# Reading a minibinder interface, mutation by mutation

The starting design is a helical minibinder of 87 residues that rests against a ketopantoate reductase family protein from Phascolarctobacterium succinatutens.

Target sequence, possibly one domain of the protein: MEIKSVALLGAGAVGSYIIWGLSKLPDIRFGIIAEGSRAARFRDEGCSINNVTYHPQVWSPQEAKGVDLLIVALKYGALPGALASIREAVGPNTTVMSLMNGVDSEEIIAGAIDSKQILPALIKIASRHEGNGVRFNPEKTIGIVFGEAQAPFESERVLAIEALMRSADIHIRHTDCINEEIWCKFRLNVCN

Starting binder: GLIEILRRLYRKSGSRYMVIFYAVQYFYSQSKGKLSDEEIINKVYEVMKELGLVTKFLLKRIKEALHAIKKHDYTDLSIFDNFLKNN

Predicted complex (target, then binder):
Amino acid sequence: MEIKSVALLGAGAVGSYIIWGLSKLPDIRFGIIAEGSRAARFRDEGCSINNVTYHPQVWSPQEAKGVDLLIVALKYGALPGALASIREAVGPNTTVMSLMNGVDSEEIIAGAIDSKQILPALIKIASRHEGNGVRFNPEKTIGIVFGEAQAPFESERVLAIEALMRSADIHIRHTDCINEEIWCKFRLNVCN
Amino acid sequence: GLIEILRRLYRKSGSRYMVIFYAVQYFYSQSKGKLSDEEIINKVYEVMKELGLVTKFLLKRIKEALHAIKKHDYTDLSIFDNFLKNN
């Protein structure tokens, strides 16, 4: 299995890491999903990340239909209103990976699509909005931790996503205990 | 008691997962190893039902939280102090 198309829903602080990395790959069909005034703004202004402006393709949910990988990096409050977009973009072979904070995004997305298509994940990145852009340190970013909830853990989709992200300089590792790691990250956020 | 604490935690955090994590940790630490996994799961489920926070994924989330809590032996409830102090 090889990932040849990726859509990103949520081009904020976390999603900017994905834009930063995947924009470097000339042979990947990559776009951000946005509509209305948000889409117009992205097309007009691009995405400022670490003081560099990126111009990823901007897609409607319909234009994203059937992508190999859909990455969801919305702010928590935006997810319920985006379920129609997720449903439209997801085809029968699409893998969906949420990089949203918390433990509940998988549950909400499973209300819109087959839960077998959802691959649990978390991201550890210190990114922040500065002015109209996003800033983070690529070298110090721990990155994505993800994996199958049940054996077999080294599935074709896990290995394909790892290879893609590494080719984009996105830090990533798979784990056999993704749900435990998600709850442990949740605990760390409670402590802070 | 416990129900009042959990209501306050939910009000302050807006998070079912905060409530689940506190409740699982509470029964885990209170038991001192004497409650089975099933007993802890059932006690947390009934508390969540009383709070009106049941979802179709609730059992899955309780089991996940319990697994993590047991593996790391999380017993310190003071980590929730910021959400419980309202002075």

The binder's second helix lays Tyr17, Met18 and Phe21 over a hydrophobic patch formed by the target's Trp183, Phe186 and Val190. Its fourth helix stretches between the target's acidic Glu107 and Glu180, while its fifth brings Ile79 and Phe80 up to target Val190.

Each round mutates the parent, meaning the best design so far. All structures and changes in binding described here are computed, not measured.

## The rim and the aromatic core

Round 1 alters binder Phe57, which lies against target Glu107, and binder Tyr74, which covers target Cys184 and Arg187. Does the p.Phe57Thr/p.Tyr74Leu variant still hold onto the target as well as before?

Prediction: No, it holds on far less well. No reliable bound arrangement emerges. Removing two aromatic rings may cost too much contact surface, though their effects cannot be separated.

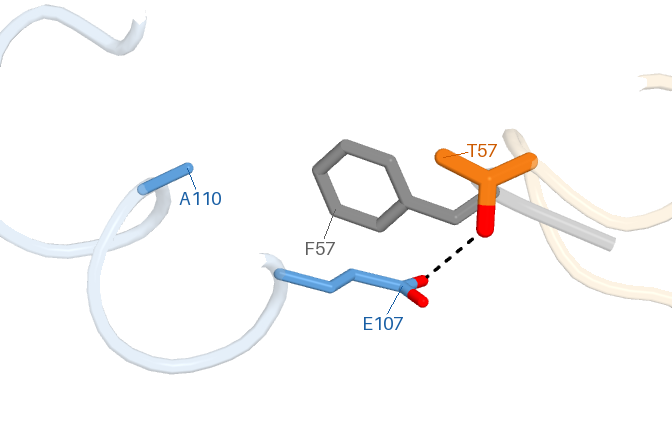
The p.Phe57Thr site, with the old side chain in gray, the new one in orange, and target Glu107 and Ala110 in blue. Only one of the repeated predictions is pictured each time, with dashes for its possible hydrogen bonds; some don't hold up in repeat predictions, and the text doesn't count them.

In round 2, binder Lys60 has no lasting target contact, while binder Phe80 leans on target Val190. Does p.Lys60Gln/p.Phe80Leu compromise binding?

Prediction: Yes, severely. The binder's placement becomes uncertain. Phe80 is the likelier cause because it touches the target, but this pair cannot establish that.

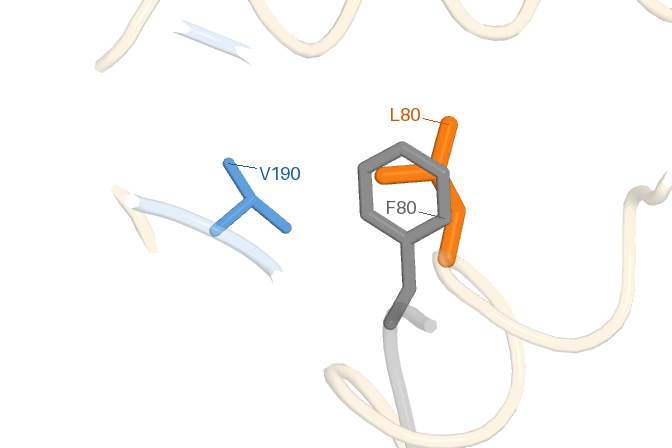
The p.Phe80Leu site beside target Val190.

Round 3 involves binder Phe21, nestled among target Trp183, Phe186 and Arg187, and binder Lys71, which forms a salt bridge with target Glu180. Does binding get worse or better with p.Phe21Tyr/p.Lys71His?

Prediction: Much worse, most likely. Binder Tyr21 keeps the ring's neighbors, and both it and binder Gln25 gain hydrogen bonds to target Arg187. At target Glu180, however, binder His71 offers a hydrogen bond in place of the salt bridge, and binder His72 loses its own bond. The lost charge pair, or the cost of burying a hydroxyl, may outweigh the gains.

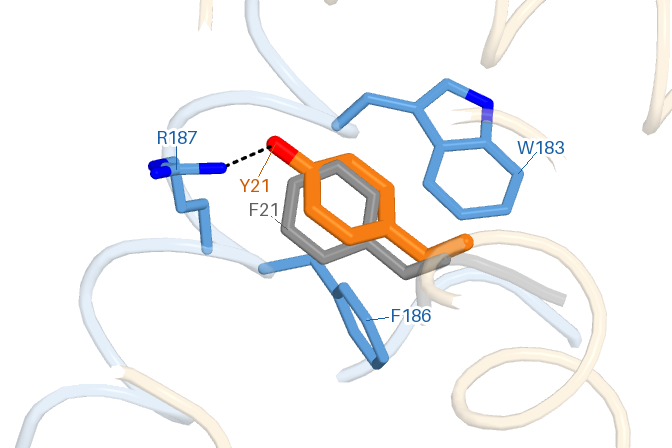
The p.Phe21Tyr site among target Trp183, Phe186 and Arg187.

In round 4, binder Tyr17 touches target Val103, Asp104, Trp183 and Phe186 and hydrogen-bonds to target Glu107. Binder Ile79 meets target Arg187, Val190 and Cys191. Is it true that p.Tyr17Ser/p.Ile79Phe leaves binding unaffected?

Prediction: No, binding drops sharply. The modelled complex is too uncertain to show whether shrinking one side chain or enlarging the other is responsible.

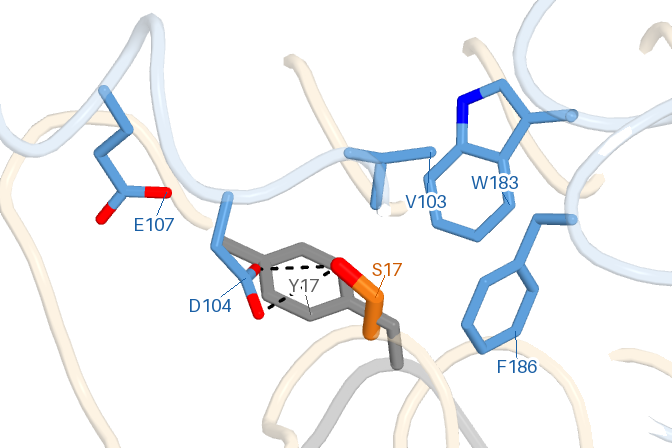
The p.Tyr17Ser site with target Val103, Asp104, Glu107, Trp183 and Phe186.

Round 5 returns to binder Lys71, paired with target Glu180, and binder Phe80, against target Val190. Does p.Lys71Arg/p.Phe80His hold on as well as the parent?

Prediction: No, its hold is far weaker. There is no dependable structure to inspect. Since arginine preserves the positive charge, suspicion falls on placing a polar histidine at a hydrophobic contact. The starting design remains the parent.

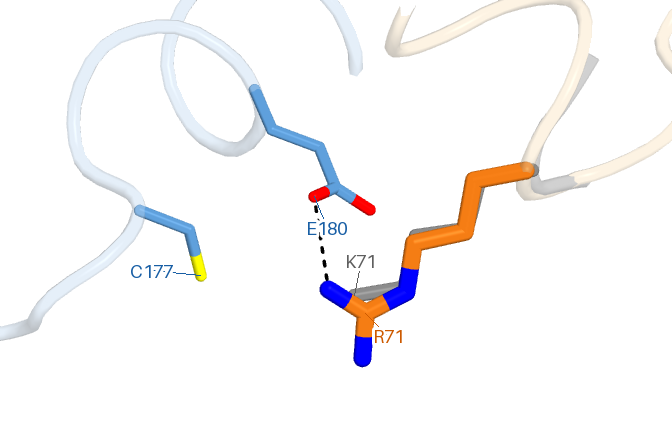
The p.Lys71Arg site near target Cys177 and Glu180.

## Around the target's Asp104 and Glu107

Round 6 changes binder Tyr17, which reaches from the hydrophobic patch to target Glu107, and binder Phe57, which rests on that same glutamate. Does p.Tyr17Asn/p.Phe57Trp compromise binding?

Prediction: It doesn't; it strengthens it, and this variant becomes the parent. Binder Asn17 still touches target Val103, Trp183 and Phe186 and now hydrogen-bonds to target Asp104. Binder Trp57 spreads across target Glu106, Glu107 and Ala110. The broader ring, the new hydrogen bond or both may compensate for the salt bridges that binder Arg16 and Arg61 lose with target Glu107.

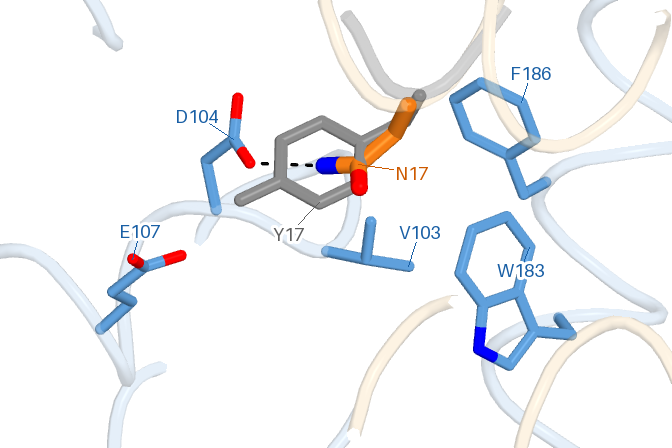
The p.Tyr17Asn site with target Val103, Asp104, Glu107, Trp183 and Phe186.

Round 7 removes the side chain of binder Asn17, which bonds to target Asp104 and contacts target Val103, Trp183 and Phe186. Is binding worse or better with p.Asn17Gly?

Prediction: Better, most likely, so Gly17 joins Trp57 in the parent. Target Asp104 now takes hydrogen bonds from binder Ser15 and the backbone of binder Arg16 and Gly17, while binder Ile20 reaches target Trp183. The start of a helix exposes backbone NH groups that suit a carboxylate, and glycine probably lets them approach. If small size helps here, round 4's loss may stem from Phe79, or serine may simply not substitute for glycine.

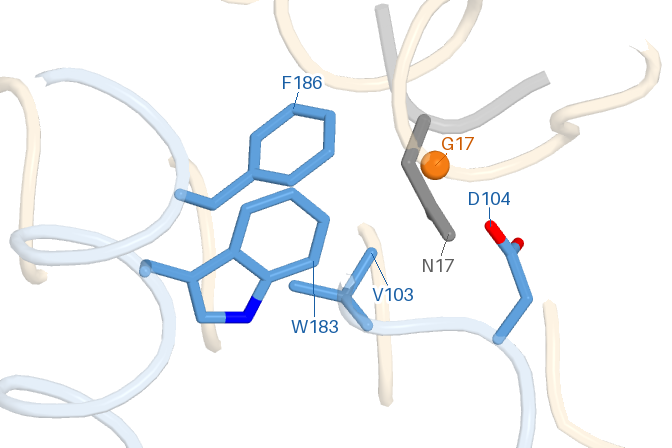
The p.Asn17Gly site with target Val103, Asp104, Trp183 and Phe186.

## Two flanks: the target's Val190 and Glu107

Round 8 concerns binder Ile79, in the fifth helix against target Arg187, Val190 and Cys191. Would p.Ile79Trp leave binding unaffected?

Prediction: No, binding would drop. Binder Trp79 keeps target Val190 and Cys191 but loses target Arg187, and binder Ile20 parts from target Trp183. A large, flat ring seems to fit here less well than a compact, branched chain.

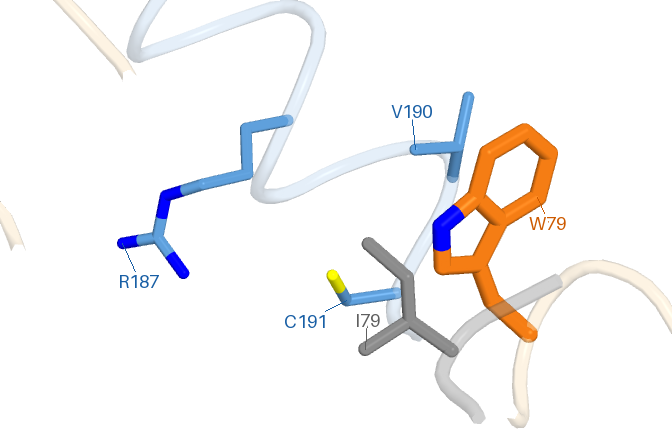
The p.Ile79Trp site beside target Arg187, Val190 and Cys191.

Round 9 moves to binder Thr55, a loop residue that touches and hydrogen-bonds to target Glu107. Does p.Thr55Asn still hold the target as well?

Prediction: Yes, about as well. Binder Asn55 preserves the hydrogen bond. Binder Arg16 and Arg61 regain salt bridges to target Glu107, while binder Trp57 loses a backbone hydrogen bond to it. These exchanges appear to balance, and the parent keeps Thr55.

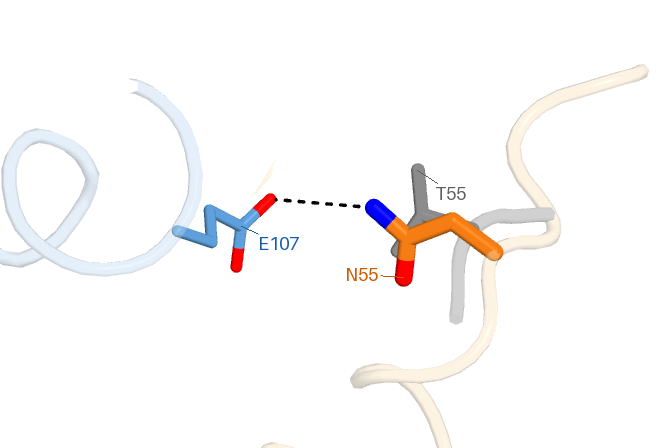
The p.Thr55Asn site next to target Glu107.

Round 10 changes only binder Phe80, whose ring sits against target Val190. Is binding compromised by p.Phe80Met?

Prediction: Yes, badly. Methionine still reaches the valine, but binder Phe21 loses target Phe186, binder Ile79 loses target Arg187, and binder Arg16 loses its backbone bond to target Asp104. Such scattered effects suggest that the ring braces the binder's overall fit, which would also be consistent with the losses in the leucine and histidine variants.

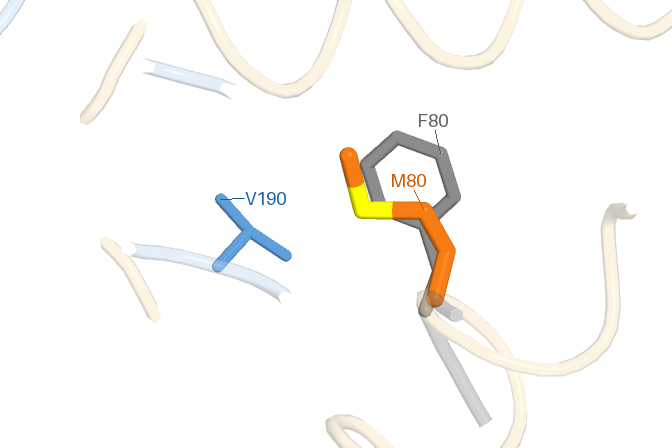
The p.Phe80Met site beside target Val190.

Round 11 revisits binder Thr55 and its hydrogen bond to target Glu107. Does binding get worse or better with p.Thr55Ser?

Prediction: Most likely neither, and the parent stands. Serine keeps the bond, and the backbone of binder Lys56 also bonds to target Glu107. Threonine, asparagine and serine can all donate a hydrogen bond, which may be all this position needs.

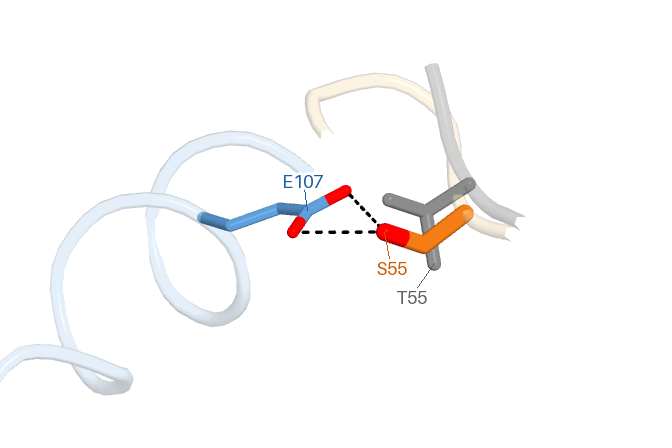
The p.Thr55Ser site next to target Glu107.

## Along the target helix bearing Trp183

In round 12, binder Ala65 points its methyl group from the fourth helix onto target Trp183. Is it true that p.Ala65Trp leaves binding unaffected?

Prediction: No, binding falls steeply. The new ring touches target Trp183, but binder Glu64 no longer lies against that residue. Binder Trp57 also loses target Glu106 and its backbone bond to target Glu107. The added bulk probably wedges the helix away.

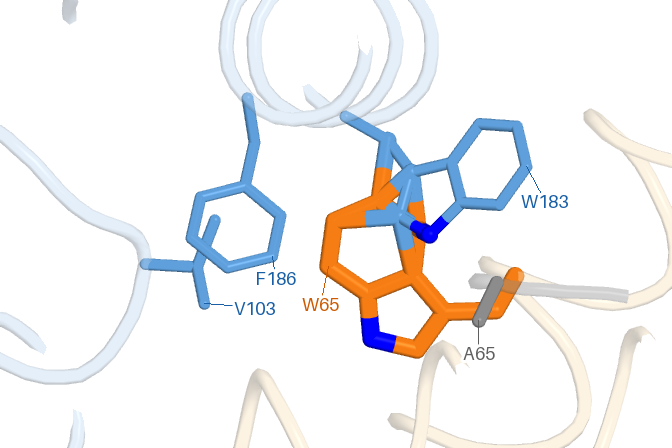
The p.Ala65Trp site with target Val103, Trp183 and Phe186.

Round 13 takes binder Arg61, which lies along target Trp183 and hydrogen-bonds to the backbone of target Val103. Does p.Arg61Met hold on as well as the parent?

Prediction: Yes, about equally well. Methionine makes nonpolar contact with both residues. Binder Arg16 trades its backbone bond to target Asp104 for a salt bridge to target Glu107, which also bonds to the backbone of binder Lys56. A long, flexible chain may matter more here than charge. Arg61 stays in the parent.

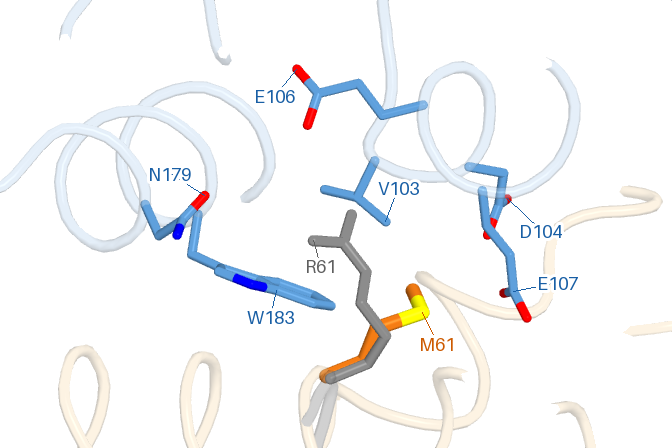
The p.Arg61Met site amid target Val103, Asp104, Glu106, Glu107, Asn179 and Trp183.

Round 14 turns to binder Met18, which covers target Phe186 and Val190. Does p.Met18Leu compromise binding?

Prediction: No, binding is essentially intact. Leucine covers the same residues, although binder Ile20 slips off target Trp183. Similar size and hydrophobicity probably make it a fair substitute, and the parent retains Met18.

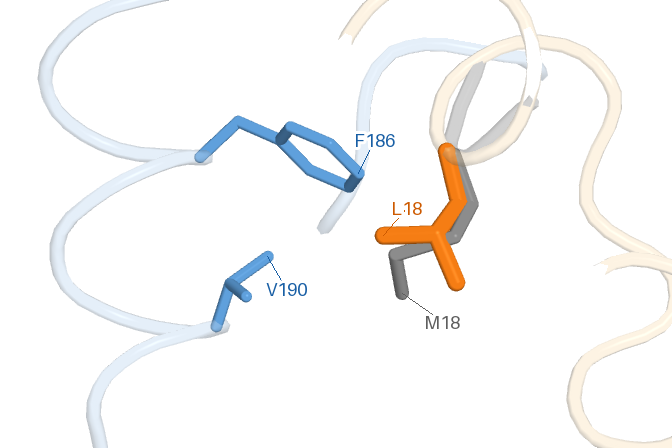
The p.Met18Leu site against target Phe186 and Val190.

In round 15, binder His67 touches target Glu180, and binder Tyr74 lies over target Cys184 and Arg187. Is binding worse or better with p.His67Arg/p.Tyr74Glu?

Prediction: Far worse, most likely. Salt bridges form from binder Arg67 to target Glu180 and from binder Glu74 to target Arg187. Yet position 74 gives up target Cys184, and at target Glu180, binder Lys71 loses its close packing and binder His72 its hydrogen bond. Charge pairs compete with water and may not repay these losses, though either mutation could be responsible.

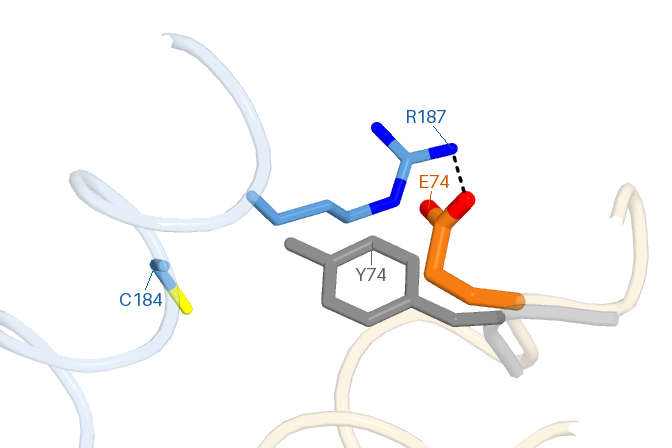
The p.Tyr74Glu site beside target Cys184 and Arg187.

Round 16 changes binder Glu64, which both touches and hydrogen-bonds to target Asn179 and Trp183. Would p.Glu64Ile leave binding unaffected?

Prediction: No, binding would drop greatly. Isoleucine touches both residues but cannot make those bonds. Binder Arg61 shifts from target Trp183 toward target Asp104 and Glu107, binder Trp57 loses some of its contacts, and binder Gly14 gains a backbone bond to target Tyr76. The glutamate's directional bonds probably help keep the fourth helix aligned.

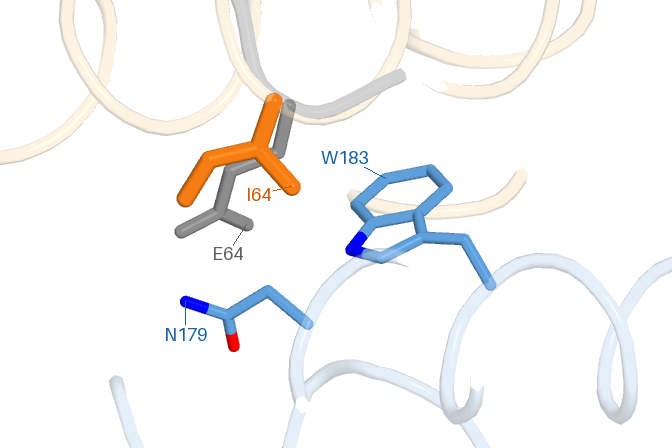
The p.Glu64Ile site with target Asn179 and Trp183.

## The interface as a whole

The best design comes from round 7. It carries p.Tyr17Gly/p.Phe57Trp relative to the starting design and is predicted to bind far better.

Its sequence: GLIEILRRLYRKSGSRGMVIFYAVQYFYSQSKGKLSDEEIINKVYEVMKELGLVTKWLLKRIKEALHAIKKHDYTDLSIFDNFLKNN

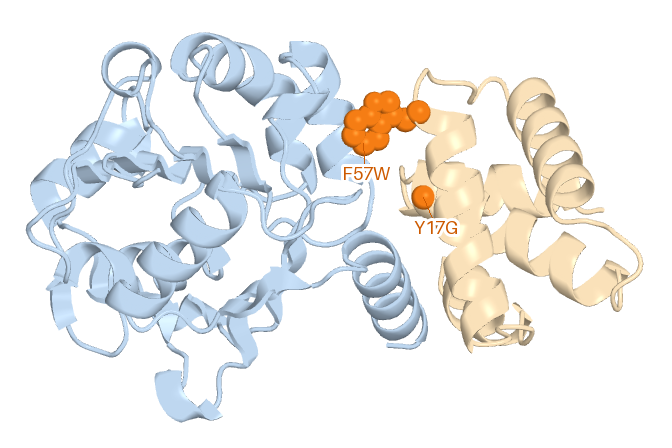
The whole complex, with the target in pale blue, the binder in pale orange and the p.Tyr17Gly/p.Phe57Trp sites as orange spheres.

At the target's acidic edge, the predictions favor glycine at binder position 17, where the backbone can meet target Asp104, and a small hydrogen-bond donor at binder position 55 for target Glu107. Binder Trp57 covers the neighboring surface, although its contribution is never isolated.

Over the target's hydrophobic patch, they favor keeping the binder's Phe80, compact Ile79 and small Ala65, with binder Glu64 bonding to target Asn179 and Trp183. Binder position 18 accepts methionine or leucine, and position 61 arginine or methionine. The binder's aromatic Phe21 and Tyr74 and positive Lys71 also look worth keeping, on the weaker evidence of paired mutations.

The predictions argue against bulky rings at binder positions 65 and 79, replacing the phenyl ring at 80, and a nonpolar side chain at 64. They also give little reason to add salt bridges at the expense of an existing close fit.